# Side-chain swaps in a nanobody against the Pam3 plug gp18 domain

The target was a cyanophage baseplate Pam3 plug gp18 domain-containing protein from Pseudomonadota.

Target sequence: MHLIPVDSAPYQEMTIAFKAHALRLTLRYNSLADYWALDVFDLKRERYTAQGQPLIVGTPILWRRPIDYCFILTDENGIGLDPVGGEDLGQRCLLYIADKAQITALV

Starting nanobody, numbered sequentially along the chain: QVQLVETGGGLVQPGGSLRLSCTASGFTFSDSLMNWVRQAPGKGLEWLSSIIPEGDFITYADSVKGRFTISRDNAKNTLYLQMNSLQPDDTAVYFCARSAGISVGRGFDYWGQGTQVTVSS

Here is the predicted structure of the unmutated complex.
């Protein structure tokens, strides 16, 4: 797994390289609904893999999509609480990108 | 140990061209996100370009887009920068740099000694 250097800013955009992928990630905090959303844009294919994906703890994000990677969000307090406003994202909750095959091999 | 060695710098007239090379050792070059950065006299580091391990996705700073071309040869553990239409403002020490993580264009953990490029009449 590789750490994605997110912070608590309510809008964040970054480009990452993972395996053969180049991905533009956009993270948005929805203060009305108290949740974080993730957009994943595949820069090589010039299309979205996901838009508005809720960031949740405990279940690999985008697991059912036809791609070889997923995202994993942890709760460093160990409770499994999803991130909300304040300093949750990048502090209590850490975001990782992982190879699905490596995650499957651990199970 | 990790080693990056830049070569190909020199003196060139405005409008001229140079090709820089960076030979890597001590790590798996073919798995690394690689970058060119430069430092002009009395200035900070300026990121110029990044290339992913596969070589088929590339980003450029606006200041060099259309004039500079990054490439890599993973079989030779070598990174290249073709610089065309050089101007006096391109005068700097040029470094190749390895990314520490997966973020494009920032977070460098190793770079070489650099190679001097001087553009003047």
């Amino acid at each position: 797994m590789h750490l994605i250097p997110v912070d608590s800013a309510p809008y964040q955009e970054m480009t990452i390289a993972f395996k053969a992928h180049a991905l533009r990630l956009t993270l948005r905090y929805n203060s009305l609904a108290d949740y974080w959303a993730l957009d994943v844009f595949d820069l090589k294919r010039e299309r979205y893999t996901a838009q508005g994906q809720p960031l949740i703890v405990g279940t690999p994000i985008l697991w059912r999509r036809p791609i070889d990677y997923c995202f994993i969000l942890t709760d460093e307090n160990g409770i499994g609480l999803d991130p909300v406003g304040g300093e949750d994202l990048g502090q209590r909750c850490l975001l990782y990108i992982a190879d699905k095959a490596q995650i499957t091999a651990l199970v | 140990q990790v080693q990056l060695v830049e070569t190909g710098g020199g003196l060139v007239q405005p409008g001229g061209s140079l090709r820089l090379s960076c030979t890597a050792s001590g790590f798996t070059f073919s798995d690394s996100l690689m970058n060119w950065v430069r430092q002009a006299p009395g200035k900070g580091l300026e990121w110029l370009s990044s290339i992913i391990p596969e070589g088929d996705f590339i980003t450029y700073a606006d200041s060099v887009k259309g004039r500079f071309t990054i490439s890599r040869d993973n079989a030779k553990n070598t990174l290249y920068l073709q610089m065309n239409s050089l101007q006096p403002d391109d005068t700097a020490v040029y470094f190749c740099a390895r990314s520490a993580g997966i973020s494009v264009g920032r977070g460098f953990d190793y770079w070489g000694q650099g190679t001097q490029v001087t553009v003047s009449s």

All structures and binding effects here were computed rather than measured, and only experiments could confirm them.

## Trial 1: R106W

The swap R106W, in the binder's CDR3, ranked far worse than the starting design, which remained the baseline. R106 had made no lasting contact with the target, yet the tryptophan variant could not be placed reliably. The contacts did not explain this loss.

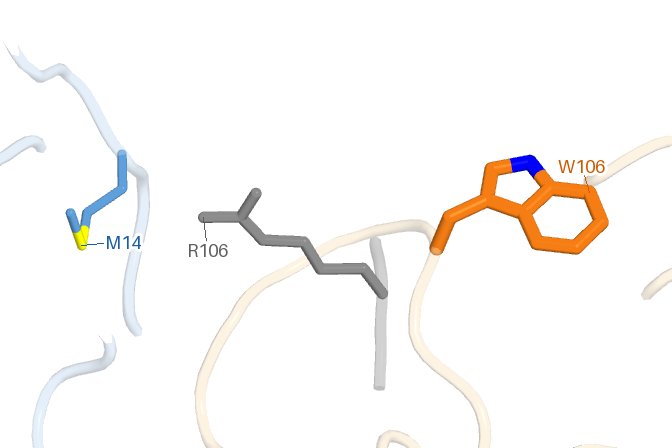
R106W near target M14, with the old side chain in gray, the new one in orange and the target in blue. Only one of the repeated predictions is pictured each time, with dashes for its possible hydrogen bonds; the description keeps to bonds found in a majority of the models.

## Trial 2: E54A+F57L

With E54A+F57L in CDR2, the modelled interaction got much weaker. In the baseline, binder E54 lay against target A20, and binder F57 against target A22, L43 and K44. The variant had no dependable binding position. Shortening both side chains probably removed useful packing, though their effects could not be separated.

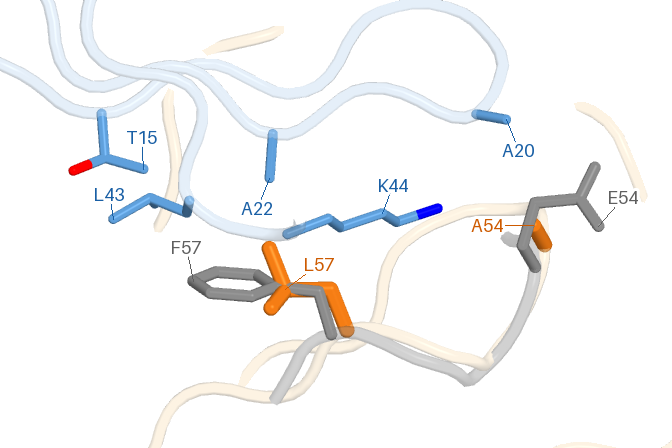
E54A+F57L with target T15, A20, A22, L43 and K44.

## Trial 3: D56N

D56N, also in CDR2, was far inferior by the score. Binder D56 had rested against target K44 and formed a salt bridge with it, whereas the variant gave no convincing complex. Asparagine is about the size of aspartate but neutral, which suggested that the negative charge was what mattered here.

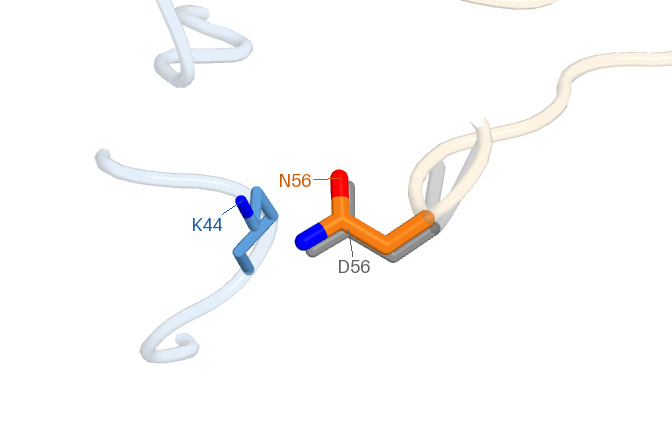
D56N beside target K44.

## Trial 4: F57Y+I102F

The pair F57Y+I102F ranked far worse. Binder I102, in CDR3, had packed against target H2, I16 and A17, with a backbone hydrogen bond to A17. The swaps enlarged this residue and added a hydroxyl to the ring facing target A22, L43 and K44. The binder's placement became uncertain, and neither swap could be blamed alone.

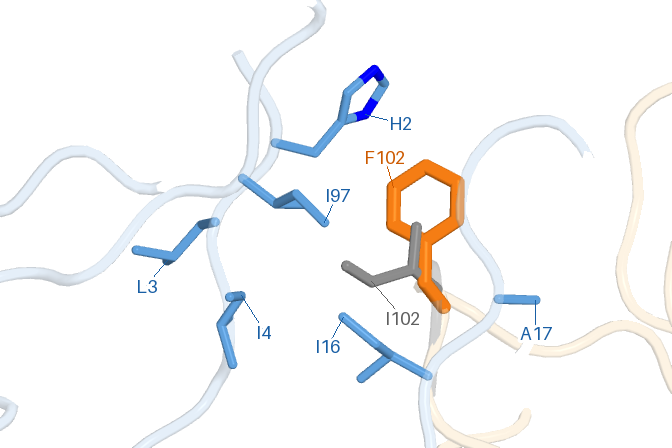
I102F among target H2, L3, I4, I16, A17 and I97.

## Trial 5: I102F+V104I

I102F+V104I greatly weakened the modelled interaction. Binder V104 had lain against target T15 and I16, its backbone hydrogen-bonded to that of T15. Together with binder I102, it had fastened CDR3 along a target strand. No reliable complex emerged with the larger pair, perhaps because extra bulk kept the backbones apart.

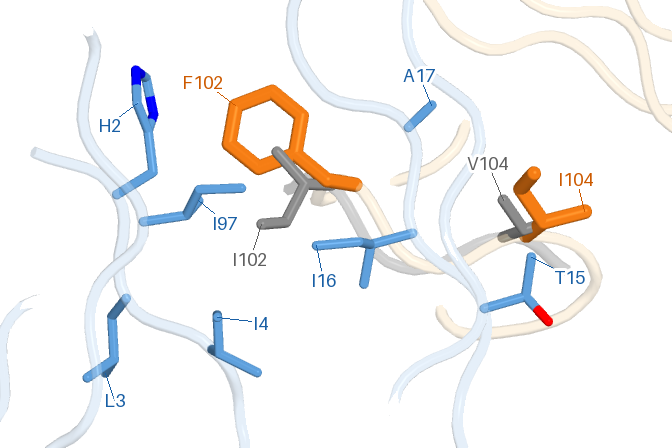
I102F+V104I with target H2, I4, T15, I16 and A17.

## Trial 6: L33F

By the score, L33F in CDR1 was far inferior. Binder L33 had only grazed target A17, and the variant found no well-defined position. A rigid aromatic ring may have needed more room than this spot offered.

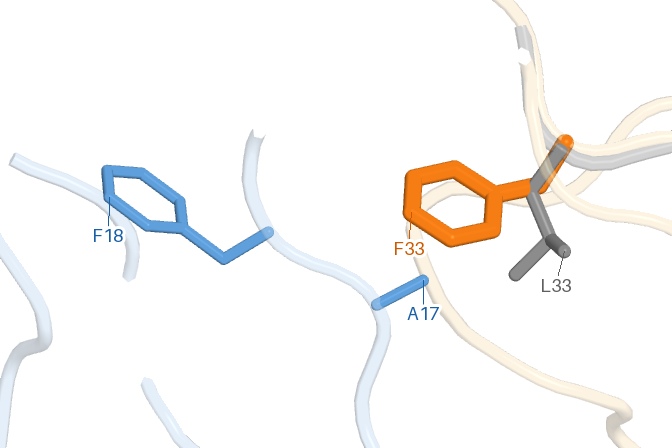
L33F overlaid on the baseline pose, near target A17 and F18.

## Trial 7: D56G+I102E

D56G+I102E ranked far below the baseline. Glycine removed the carboxylate that had paired with target K44, while glutamate put a charge where isoleucine had met target H2, I16 and A17. Either change could have accounted for the lack of a trustworthy complex.

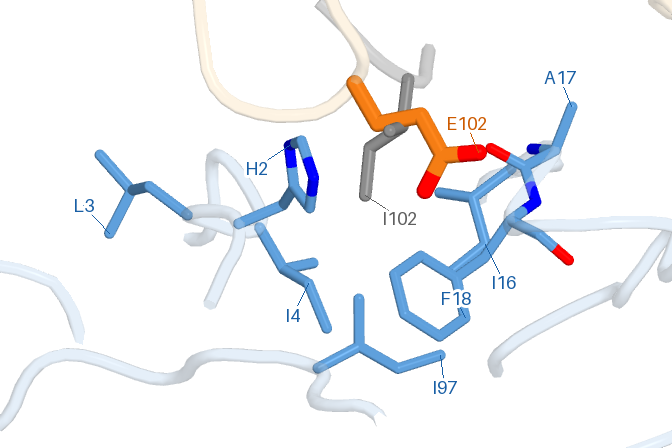
I102E overlaid on the baseline pose, among target H2, I4, I16, A17 and F18.

## Trial 8: I102S

With I102S alone, the modelled interaction became much weaker. Serine could in principle have kept the backbone hydrogen bond to target A17, but the variant had no clear binding arrangement. The small polar side chain probably could not replace isoleucine's hydrophobic packing around target I16.

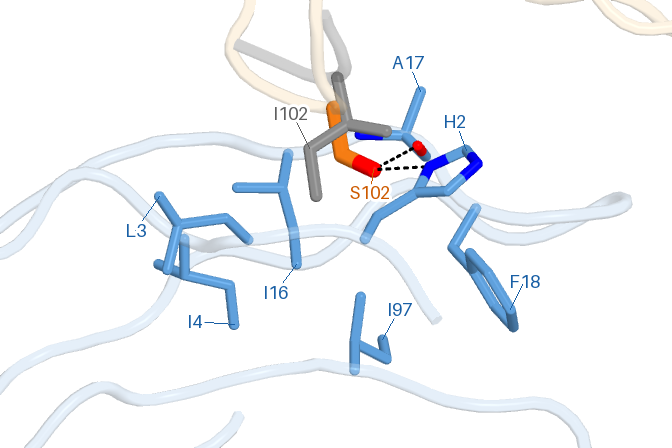
I102S surrounded by target H2, L3, I4, I16, A17, F18 and I97.

## Trial 9: I102H

I102H was far inferior by the score, so the starting design was still the baseline. Isoleucine's contacts with target H2, I16 and A17 again gave way to an uncertain placement. Histidine is bulkier than serine, but flat and polar, so the two results together suggested a need for aliphatic character as well as size.

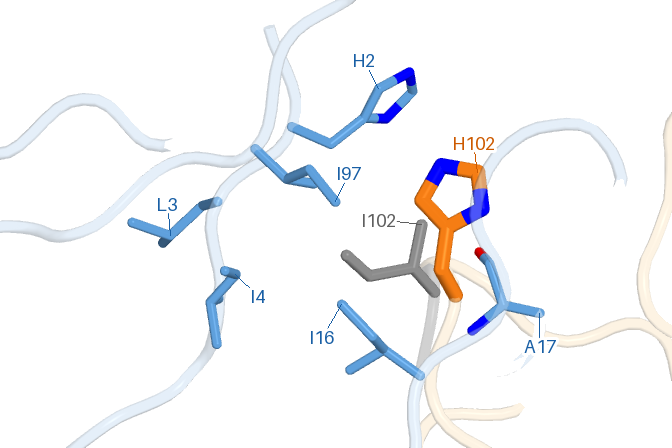
I102H overlaid on the baseline pose, with target H2, I4, I16, A17 and I97.

## Trial 10: F57W

F57W ranked better and became the baseline. Binder W57 packed against target A22, L43 and K44, just as phenylalanine had. The broader indole ring probably covered more of this patch, where alanine, leucine and the hydrocarbon stem of lysine offered a nonpolar surface.

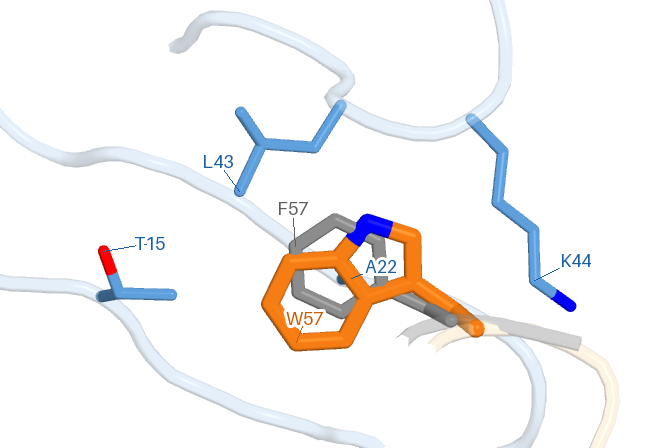
F57W with target T15, A22, L43 and K44.

## Trial 11: I58S+G107D

Adding I58S+G107D strengthened the modelled interaction, and both swaps were carried forward with W57. Neither binder position, 58 in CDR2 or 107 in CDR3, touched the target consistently before or after, so the contacts left the gain unexplained. An effect on loop shape was possible, but neither swap was tested alone.

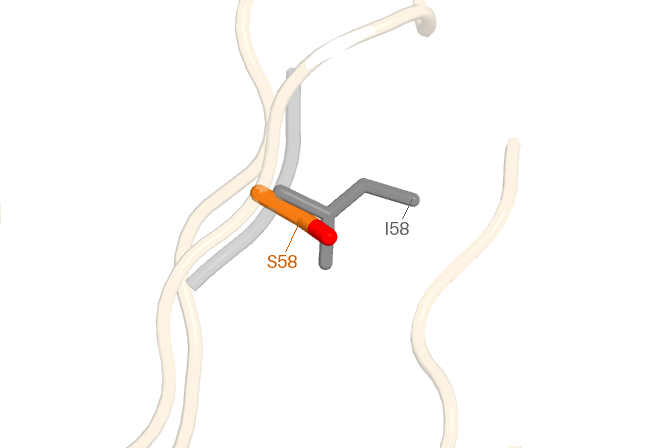
I58S, with no target residue near enough to be drawn.

## Trial 12: S103V

S103V in CDR3 was superior by the score and joined the baseline. Serine had only brushed target P5, T15 and I16, whereas valine packed against target P5 and M14. A small hydrophobic side chain plausibly suited proline and methionine better than a hydroxyl did. The gain came even though binder I102 stopped packing against target A17, while keeping its backbone hydrogen bond.

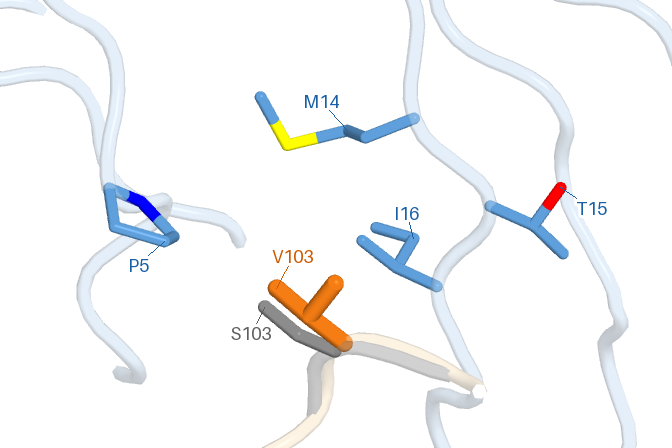
S103V beside target P5, M14, T15 and I16.

## Trial 13: L33I

L33I ranked about level with the baseline and was not kept. Binder L33 by now packed against target A17, and isoleucine did likewise. Binder I52 gained packing with target A17 and A22, as did binder D56 with target K44, but these extra contacts brought no clear benefit. Position 33 seemed to tolerate different branching at the same size.

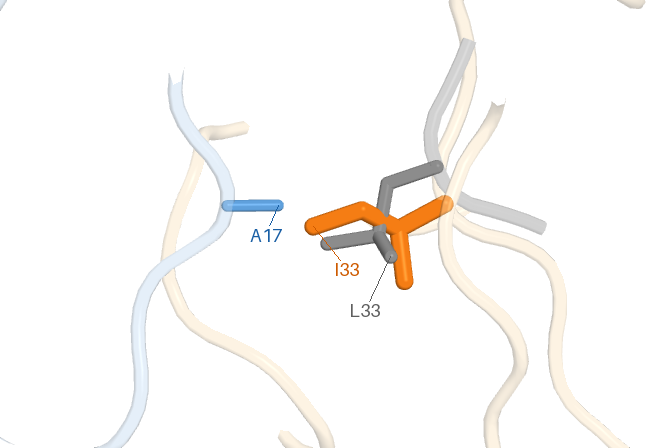
L33I next to target A17.

## Trial 14: D56Q+V103F

The modelled interaction got much weaker with D56Q+V103F. Binder Q56 made only glancing contact with target K44, and the salt bridge was gone. Binder F103 kept valine's partners, target P5 and M14, and also reached target I4 and I16. In light of D56N, the missing charge was a likely cause, although the larger ring could also have contributed.

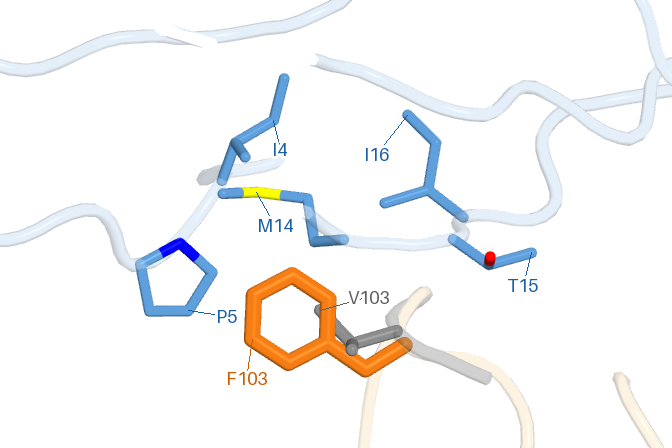
V103F with target I4, P5, M14, T15 and I16.

## Trial 15: I52E

I52E in CDR2 ranked far worse. In the baseline, binder I52 lightly touched target A17, A20, A22 and K44. Glutamate packed against that lysine and formed a salt bridge with it, and binder D56 gained packing there too. The cost of putting a carboxylate beside nonpolar alanines, and near the already negative binder D56, may have outweighed the new ion pair.

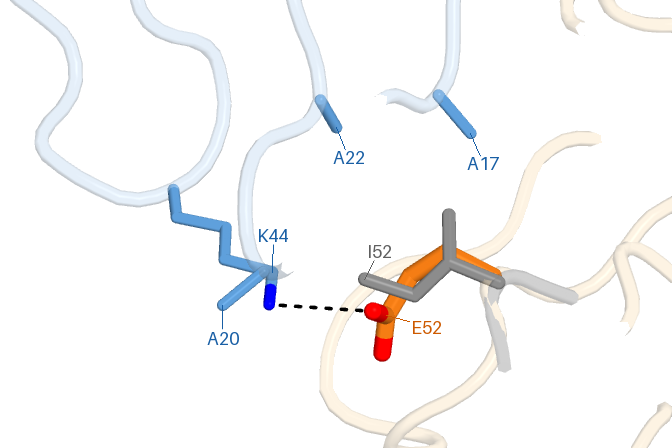
I52E among target A17, A20, A22 and K44.

## Trial 16: R106K

R106K left the modelled interaction essentially unchanged, so the baseline kept arginine. Binder R106 had skimmed target E13 and M14, while lysine held no regular contact, and binder V103 lost its packing with target M14. Set beside R106W, this suggested that a flexible, positive side chain suited the position without needing a specific partner.

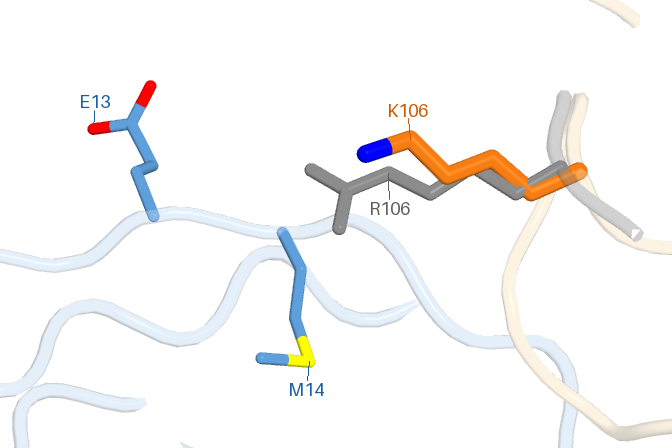
R106K near target E13 and M14.

## Trial 17: I52F+W57Y

I52F+W57Y was inferior by the score. Binder F52 sat more fully against target A17 and A22 than isoleucine had. Binder Y57 kept target A22, L43 and K44 but missed T15, which tryptophan reached in this baseline. Packing also vanished between binder L33 and target A17, and between binder E54 and target A20. The new ring at 52 may have displaced its neighbours, but this could not be separated from the loss of tryptophan.

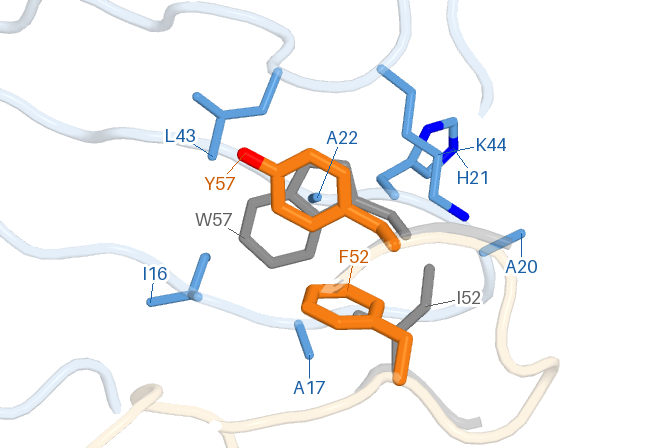
I52F+W57Y with target A17, A20, A22, L43 and K44.

## Trial 18: V103L+V104I

V103L+V104I ranked worse and was set aside. Binder L103 still met target P5 and M14. Binder I104 retained the backbone hydrogen bond to target T15 and the packing with T15 and I16, and added A17. Binder W57, however, lost its contact with target T15. The slightly larger pair may have shifted the fit along the strand.

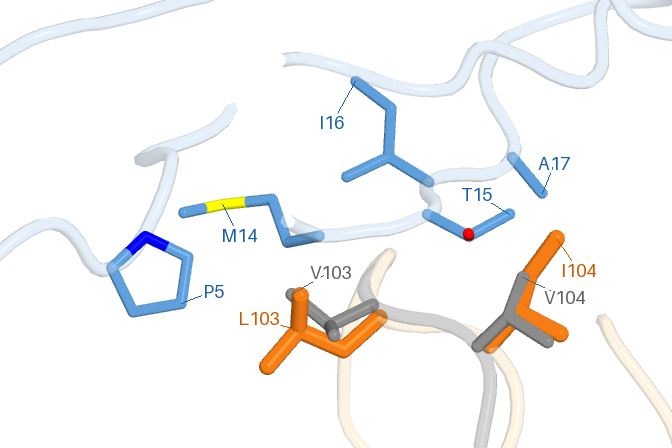
V103L+V104I alongside target P5, M14, T15, I16 and A17.

## The best-ranked design: F57W+I58S+S103V+G107D

The design reached in trial 12 was the best overall and ranked far better than the start, with a confidently predicted interface.

Final sequence: QVQLVETGGGLVQPGGSLRLSCTASGFTFSDSLMNWVRQAPGKGLEWLSSIIPEGDWSTYADSVKGRFTISRDNAKNTLYLQMNSLQPDDTAVYFCARSAGIVVGRDFDYWGQGTQVTVSS

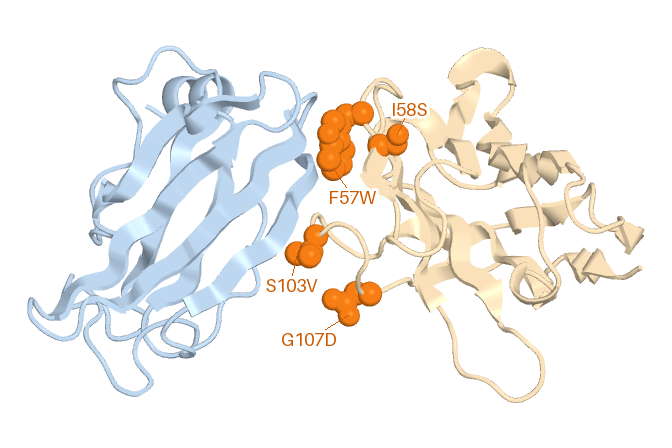
The whole final complex, with the target in pale blue, the binder in pale orange and the side chains that differ from the start as orange spheres.

## What this target wants from a binder

The predictions favored a compact hydrophobic CDR3 segment along the target strand at T15 to A17. Binder I102 and V104 supplied backbone hydrogen bonds and packed against target I16, while binder V103 covered target P5 and M14. In CDR2, they favored a negative D56 opposite target K44 and a broad aromatic W57 across target T15, A22, L43 and K44. Binder E54 rested against target A20, but was never changed alone.

Elsewhere in the binder, leucine or isoleucine served at 33, and arginine or lysine at 106. S58 and D107 helped as a pair without steady target contact.

The predictions disfavored polar side chains at binder position 102, loss of the charge at 56, glutamate at 52 and aromatic rings at 33 or 106. Larger hydrophobic residues at 52 and at 102 to 104 also fared poorly, though these were tried only in pairs of swaps.